# Minibinder variants against a Sphingobacterium GLPGLI family protein

The target is a GLPGLI family protein from Sphingobacterium.

Target sequence: MKVLRLIPLLFLFSFCRQQSESKKEANIIYRIGFEYIELSFDESGQAKAKTGRSNSIGEDKFLAESTTDSTTFFIKNSPLFFRKLERLREKQVESAKGYSRTQILLNDSLYFDTKMYSADFWDIYSIISDGIPMDFNPFKTRKFE

Starting binder: PSEKERLIQKIKDIIKAMIKFIKDHKEFLAEMKKKGVSKNEPEVRYENNFFKQYMDSNMKELIRTMKELEKVL

Co-folded model of the target and the binder:
Amino acid sequence: MKVLRLIPLLFLFSFCRQQSESKKEANIIYRIGFEYIELSFDESGQAKAKTGRSNSIGEDKFLAESTTDSTTFFIKNSPLFFRKLERLREKQVESAKGYSRTQILLNDSLYFDTKMYSADFWDIYSIISDGIPMDFNPFKTRKFE
Amino acid sequence: PSEKERLIQKIKDIIKAMIKFIKDHKEFLAEMKKKGVSKNEPEVRYENNFFKQYMDSNMKELIRTMKELEKVL
């Protein structure tokens, strides 16, 4: 058996399969007043968090005007988050007017846009919440239980 | 409008927004009390935390804007 001839074929199959895979990226944007927290991550769990100044929450289009702090971290359960988000039967989009606003995007497609407590949001967000550094998790300082 | 006038208008807008949320938050708490919803329930705790964060954020922006106005006086 000529094992060396099989290695190039296996590499080619891996390469072709790799080229056909789509990448999934999520953004979670929390806005309040003139401040924001943005979480960005992919299915691998590679994640970045930013905080900074934004345009007023009363404006519909989010504009990050500056970054005051940022960090990288790892999300252990990222694949589960993406699976649950993709399985939503309907997107959870509400009126953007309010005093706080939370948005979740998947590949720039809006899946959540809410100013209110939402059980569906918490079911999905709780998957990743423990992995988020405290200074970048606006919900960790709250006692929901 | 001049930079001075723009900054003054922004200050007025921030103060107006804070006053509006104070009023709306008081109405929210009154409605929760009428419904018998405890202040310890997530719905009330979540909204109180947002109110605090909103007021803190707007106060920071107000102070920043006042400092900018001072530079152009």

All structures and outcomes here are computed predictions, plausible but unverified by measurement.

## Candidate 1

The variant changing phenylalanine 21 to serine is predicted to bind about as well as its parent, the starting design, which is retained. Either side chain on the binder's first helix rests against target Tyr99. Binder His25 takes over hydrogen bonding to that tyrosine from Lys20 and Asp24, possibly an even trade.

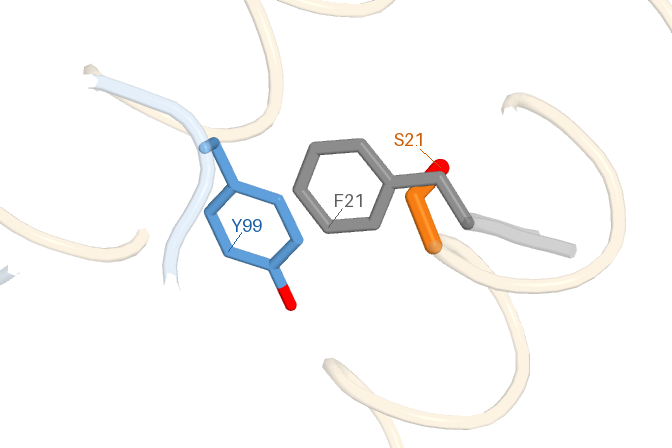
Phenylalanine 21 to serine beside target Tyr99, with the old side chain gray, the new one orange and the target blue. These views use one predicted model apiece and draw its polar contacts as dashes; only those that persist from model to model count as bonds in the text.

## Candidate 2

Put simply, changing glutamine 53 to phenylalanine makes the modelled binder stick less tightly. This second-helix position still touches target Ile32, but the ring cannot keep the hydrogen bond to target Tyr30, and the binder shifts. The site seems to prefer a polar group, and glutamine stays.

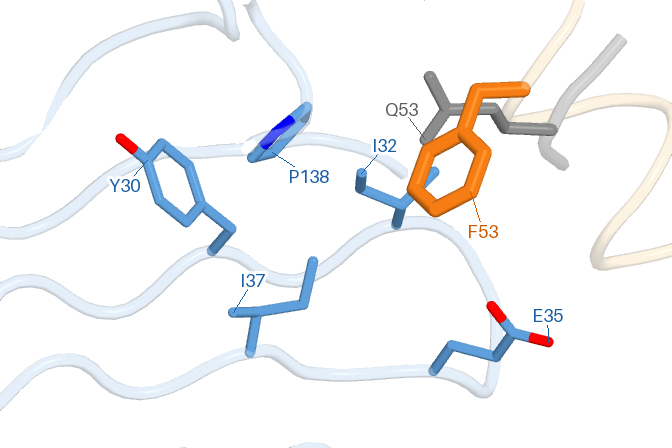
Glutamine 53 to phenylalanine near target Tyr30 and Ile32.

## Candidate 3

Changing aspartate 24 to isoleucine and tyrosine 54 to lysine amounts to a large predicted loss for binding. In the parent, Asp24 on the first helix hydrogen-bonds to target Tyr99, while Tyr54 on the second covers target Ile32, Gly33, Ile57 and Tyr99. The variant cannot be placed reliably and is dropped. A charge may suit this largely nonpolar patch poorly, though either replacement could be responsible.

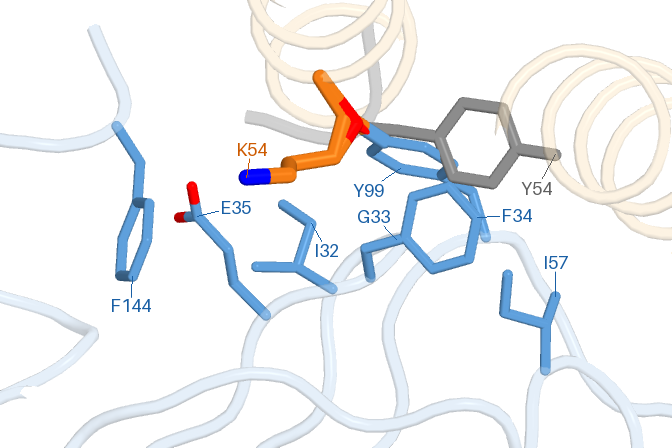
Tyrosine 54 to lysine among target Ile32, Gly33, Ile57 and Tyr99.

## Candidate 4

For tyrosine 54 to isoleucine, the computed result is tighter binding, making this the new parent. Of the tyrosine's target partners, isoleucine keeps only Ile32, and binder Lys20 and Asp24 let go of target Tyr99. A compact hydrophobic side chain may fit more comfortably, but the contacts alone do not explain the gain.

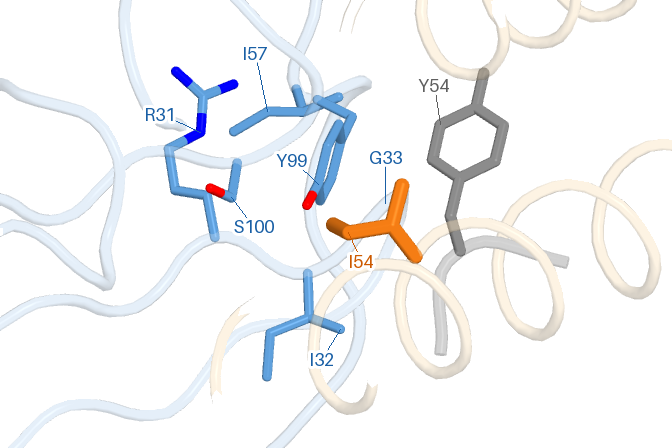
Tyrosine 54 to isoleucine with target Ile32, Ile57 and Tyr99.

## Candidate 5

Predicted affinity stays about the same with phenylalanine 51 to isoleucine, which is not kept. Neither side chain at this second-helix position touches the target consistently. Binder Gln53 regains its hydrogen bond to target Tyr30, without evident benefit.

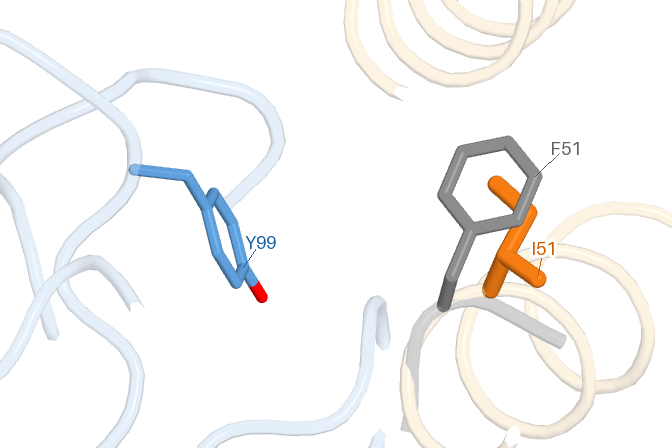
Phenylalanine 51 to isoleucine near target Tyr99.

## Candidate 6

With isoleucine 54 to phenylalanine and glutamate 61 to phenylalanine, the modelled variant looks like a far worse binder than the parent. Binder Phe54 adds contact with target Gly33 and Ile57. Farther along the helix, Phe61 lies against target Glu35 and Arg53, giving up glutamate's contact with target Phe34 and its salt bridge to that arginine. The lost charge pair may matter, but neither replacement is tested alone, and both are discarded.

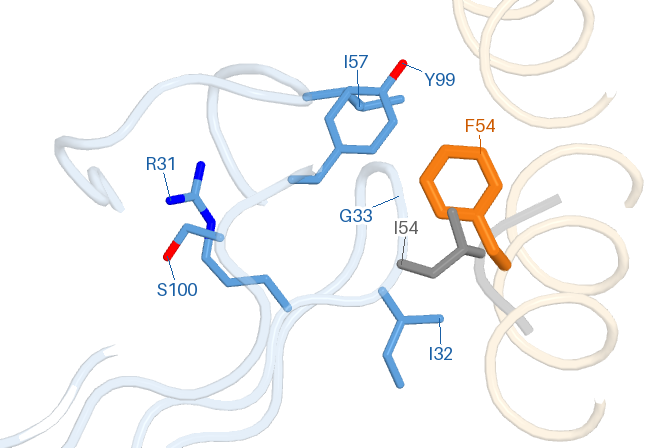
Isoleucine 54 to phenylalanine beside target Ile32, Gly33 and Ile57.

## Candidate 7

In short, phenylalanine 21 to isoleucine plus asparagine 49 to glutamate is expected to loosen the binder's hold. Position 21 still meets target Tyr99, and position 49, on the second helix, still meets target Phe144. These unchanged partners offer no clear explanation, and the parent stands.

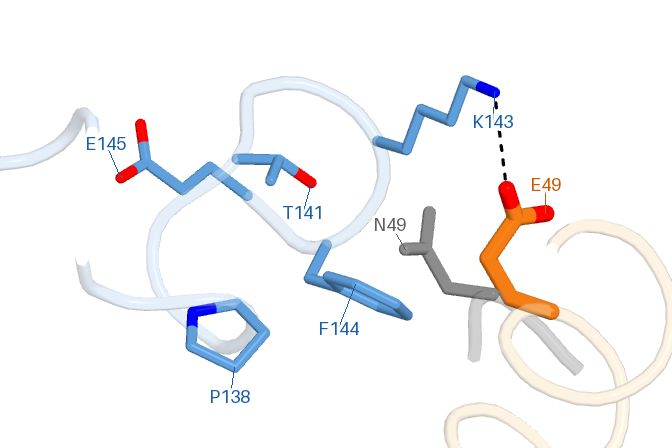
Asparagine 49 to glutamate near target Pro138 and Phe144.

## Candidate 8

Changing glutamate 47 to threonine and glutamine 53 to glutamate is a predicted loss for binding, so neither carries forward. On the second helix, Thr47 trades a glancing contact with target Tyr117 for Tyr99 and Met116. Binder Glu53 gains a hydrogen bond to target Tyr30 and a salt bridge to target Arg142. However, the binder shifts, its Tyr46 leaves target Phe139, and its Ser57 loses a hydrogen bond to the backbone of target Ile32. Those losses may outweigh the additions.

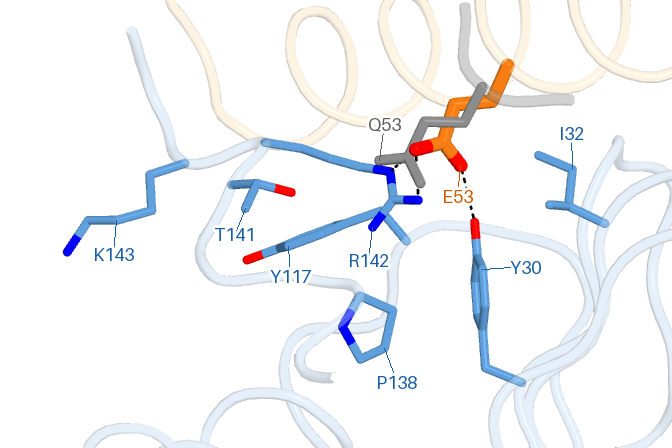
Glutamine 53 to glutamate with target Tyr30, Ile32 and Arg142.

## Candidate 9

Computed for phenylalanine 21 to alanine with asparagine 49 to phenylalanine: weaker binding. Binder Phe49 reaches target Lys143 as well as Phe144, but Ala21 has no lasting contact with target Tyr99, and the binder moves. The two effects cannot be separated here, and the parent is unchanged.

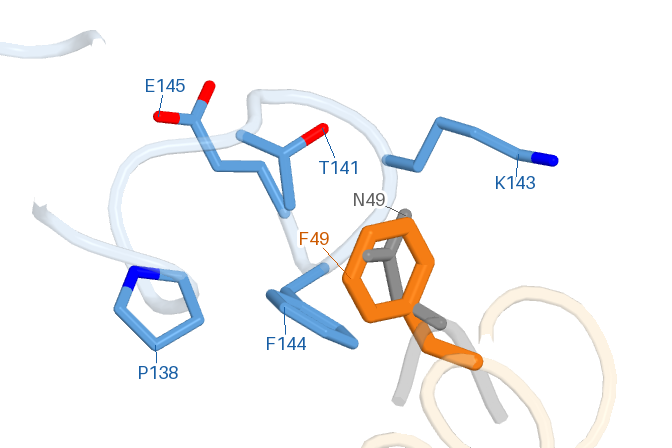
Asparagine 49 to phenylalanine beside target Lys143 and Phe144.

## Candidate 10

Predicted affinity goes down with asparagine 49 to glutamine, which is set aside. The longer amide stays against target Phe144 and adds a hydrogen bond to the backbone of target Pro138. Nothing in these contacts accounts for the decline.

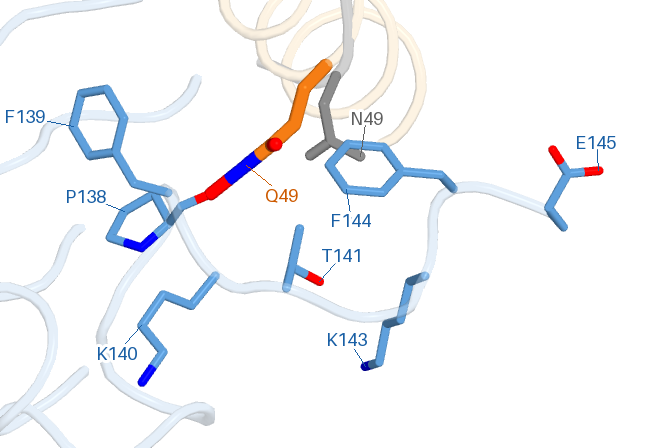
Asparagine 49 to glutamine near target Pro138 and Phe144.

## Candidate 11

The variant combining glutamate 43 to valine and serine 57 to leucine looks far worse than the parent in the predictions and is dropped. On the parent's second helix, Glu43 only grazes target Tyr117, whereas Ser57 hydrogen-bonds to the target backbone at Ile32 and Phe34. Leucine's side chain cannot make those bonds, which may be why no dependable bound arrangement emerges.

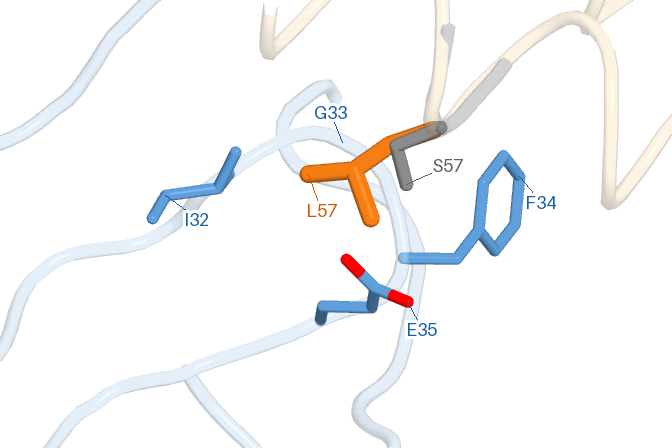
Serine 57 to leucine, overlaid on the parent's pose beside target Ile32 and Phe34.

## Candidate 12

Put simply, asparagine 49 to glutamate with serine 57 to histidine makes the modelled binder stick far less tightly. Its position on the target becomes uncertain, and the parent remains. Histidine can form hydrogen bonds but is probably too bulky for serine's place against the target backbone. Binder Glu49, replacing a residue that touches target Phe144, may also contribute.

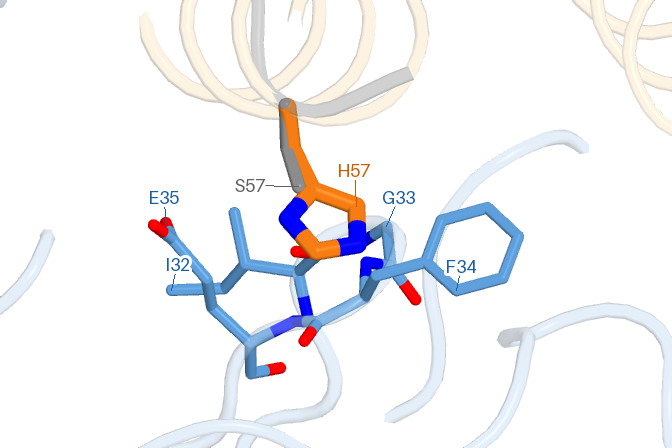
Serine 57 to histidine, laid onto the parent's pose near target Ile32, Gly33 and Phe34.

## Candidate 13

Serine 57 to tyrosine is a large predicted loss for binding and is rejected. Again no convincing complex forms, this time after a single replacement. Tyrosine keeps a hydroxyl but holds it much farther out, suggesting that bonding to the target backbone here requires a short side chain.

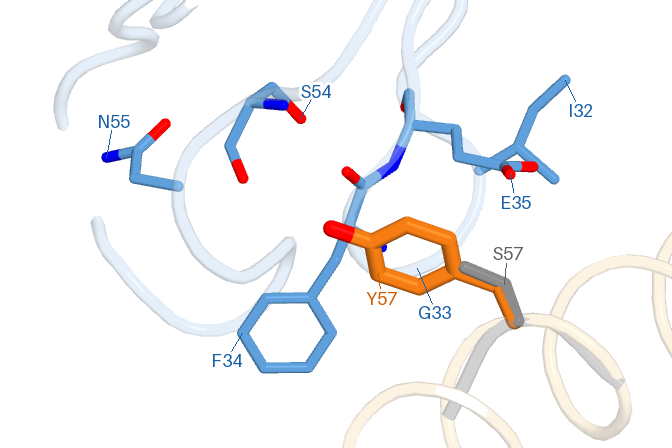
Serine 57 to tyrosine, superimposed on the parent's pose with target Ile32, Phe34 and Glu35.

## Candidate 14

For asparagine 49 to phenylalanine with phenylalanine 50 to threonine, the computed result is tighter binding, and both enter the parent. Binder Phe49 extends beyond target Phe144 to Pro138 and Phe139, a nonpolar cluster suited to a ring. Position 50 moves from target Ile32 to Tyr99 and Ser100. Binder Tyr46 and Gln53 gain hydrogen bonds to target Ser100 and Tyr30 respectively, although Ser57 loses its bond to target Ile32. Given candidate 9, Phe49 may need the smaller neighbor, but the credit belongs to the pair.

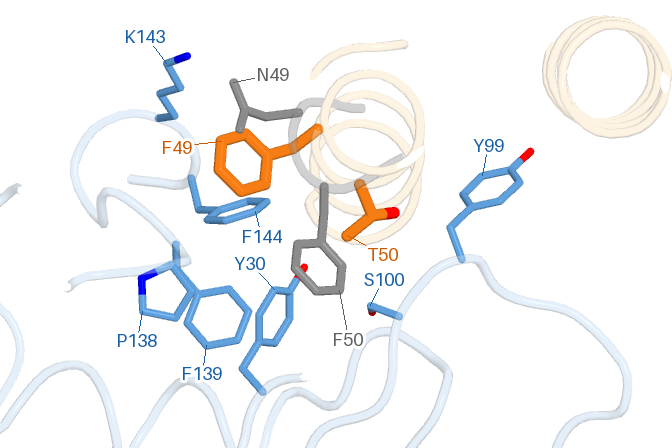
Asparagine 49 to phenylalanine and phenylalanine 50 to threonine among target Tyr99, Ser100, Pro138, Phe139 and Phe144.

## Candidate 15

Predicted affinity falls sharply with tyrosine 46 to glutamate, so the tyrosine stays. From the second helix, it hydrogen-bonds to target Ser100 and nestles among target Met116, Tyr117, Phe139 and Phe144. Glutamate retains only Phe144, and binder Phe49 also loses target Pro138 and Phe139. A new salt bridge to target Arg142 apparently cannot make up for the aromatic packing.

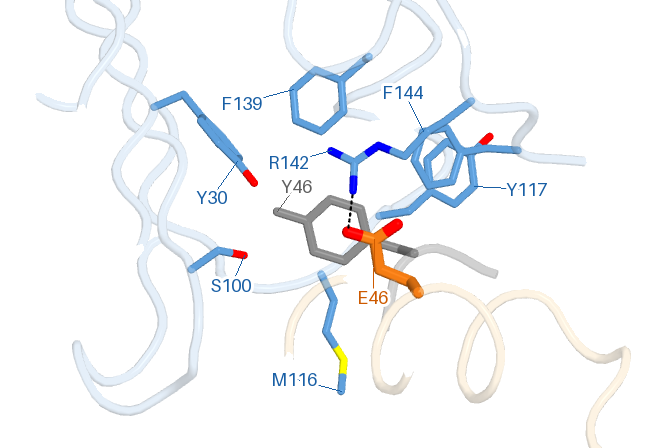
Tyrosine 46 to glutamate with target Ser100, Tyr117, Phe139, Arg142 and Phe144.

## Candidate 16

With phenylalanine 21 to alanine and glutamate 47 to threonine, the modelled variant looks like a better binder than the parent, and both are kept. Both positions still touch target Tyr99. Binder Ser57 recovers its hydrogen bond to the backbone of target Ile32, which may help, while Phe49 leaves target Pro138. Each replacement also appears in an unfavorable pair (candidates 8 and 9), so their value may depend on the surrounding residues.

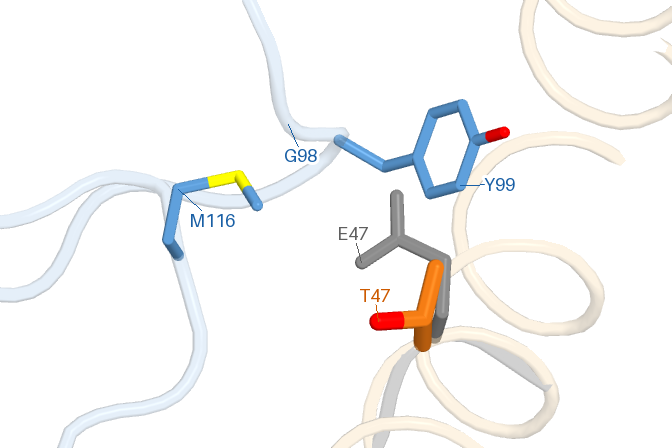
Glutamate 47 to threonine near target Gly98, Tyr99 and Met116.

## What the predictions favor

Candidate 16 is the best design overall, with a confidently modelled interface and far better predicted binding than the start. It carries Ala21, Thr47, Phe49, Thr50 and Ile54.

Final binder: PSEKERLIQKIKDIIKAMIKAIKDHKEFLAEMKKKGVSKNEPEVRYTNFTFKQIMDSNMKELIRTMKELEKVL

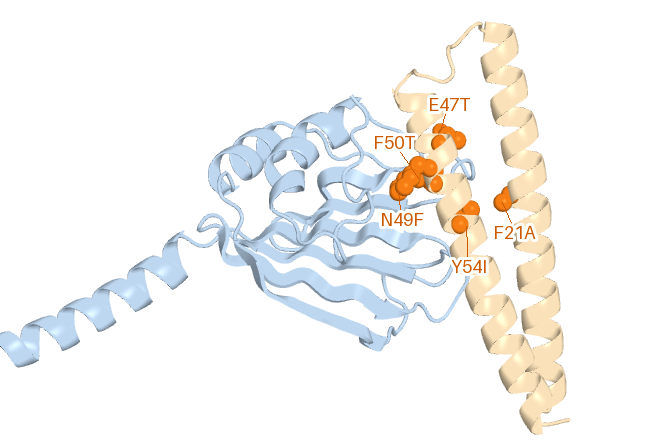
The final complex, with the target pale blue, the binder pale orange and side chains that differ from the start as orange spheres.

The binder's second helix carries most of the interface. The predictions favor tyrosine at 46 within the target's aromatic cluster, glutamine at 53 to bond with target Tyr30, isoleucine at 54 against target Ile32, and a small serine at 57 to bond with the target backbone. They also favor aromatic Phe49 paired with compact Thr50 and, in that setting, small Ala21 and Thr47 beside target Tyr99. An acidic residue at 61, facing target Arg53, seems worth keeping, on less direct evidence.

The predictions argue against bulk at binder position 57, glutamate at 46, phenylalanine at 53, glutamine at 49 and possibly a charge at 54. An added hydrogen bond or salt bridge does not by itself improve predicted binding, particularly when existing packing is lost.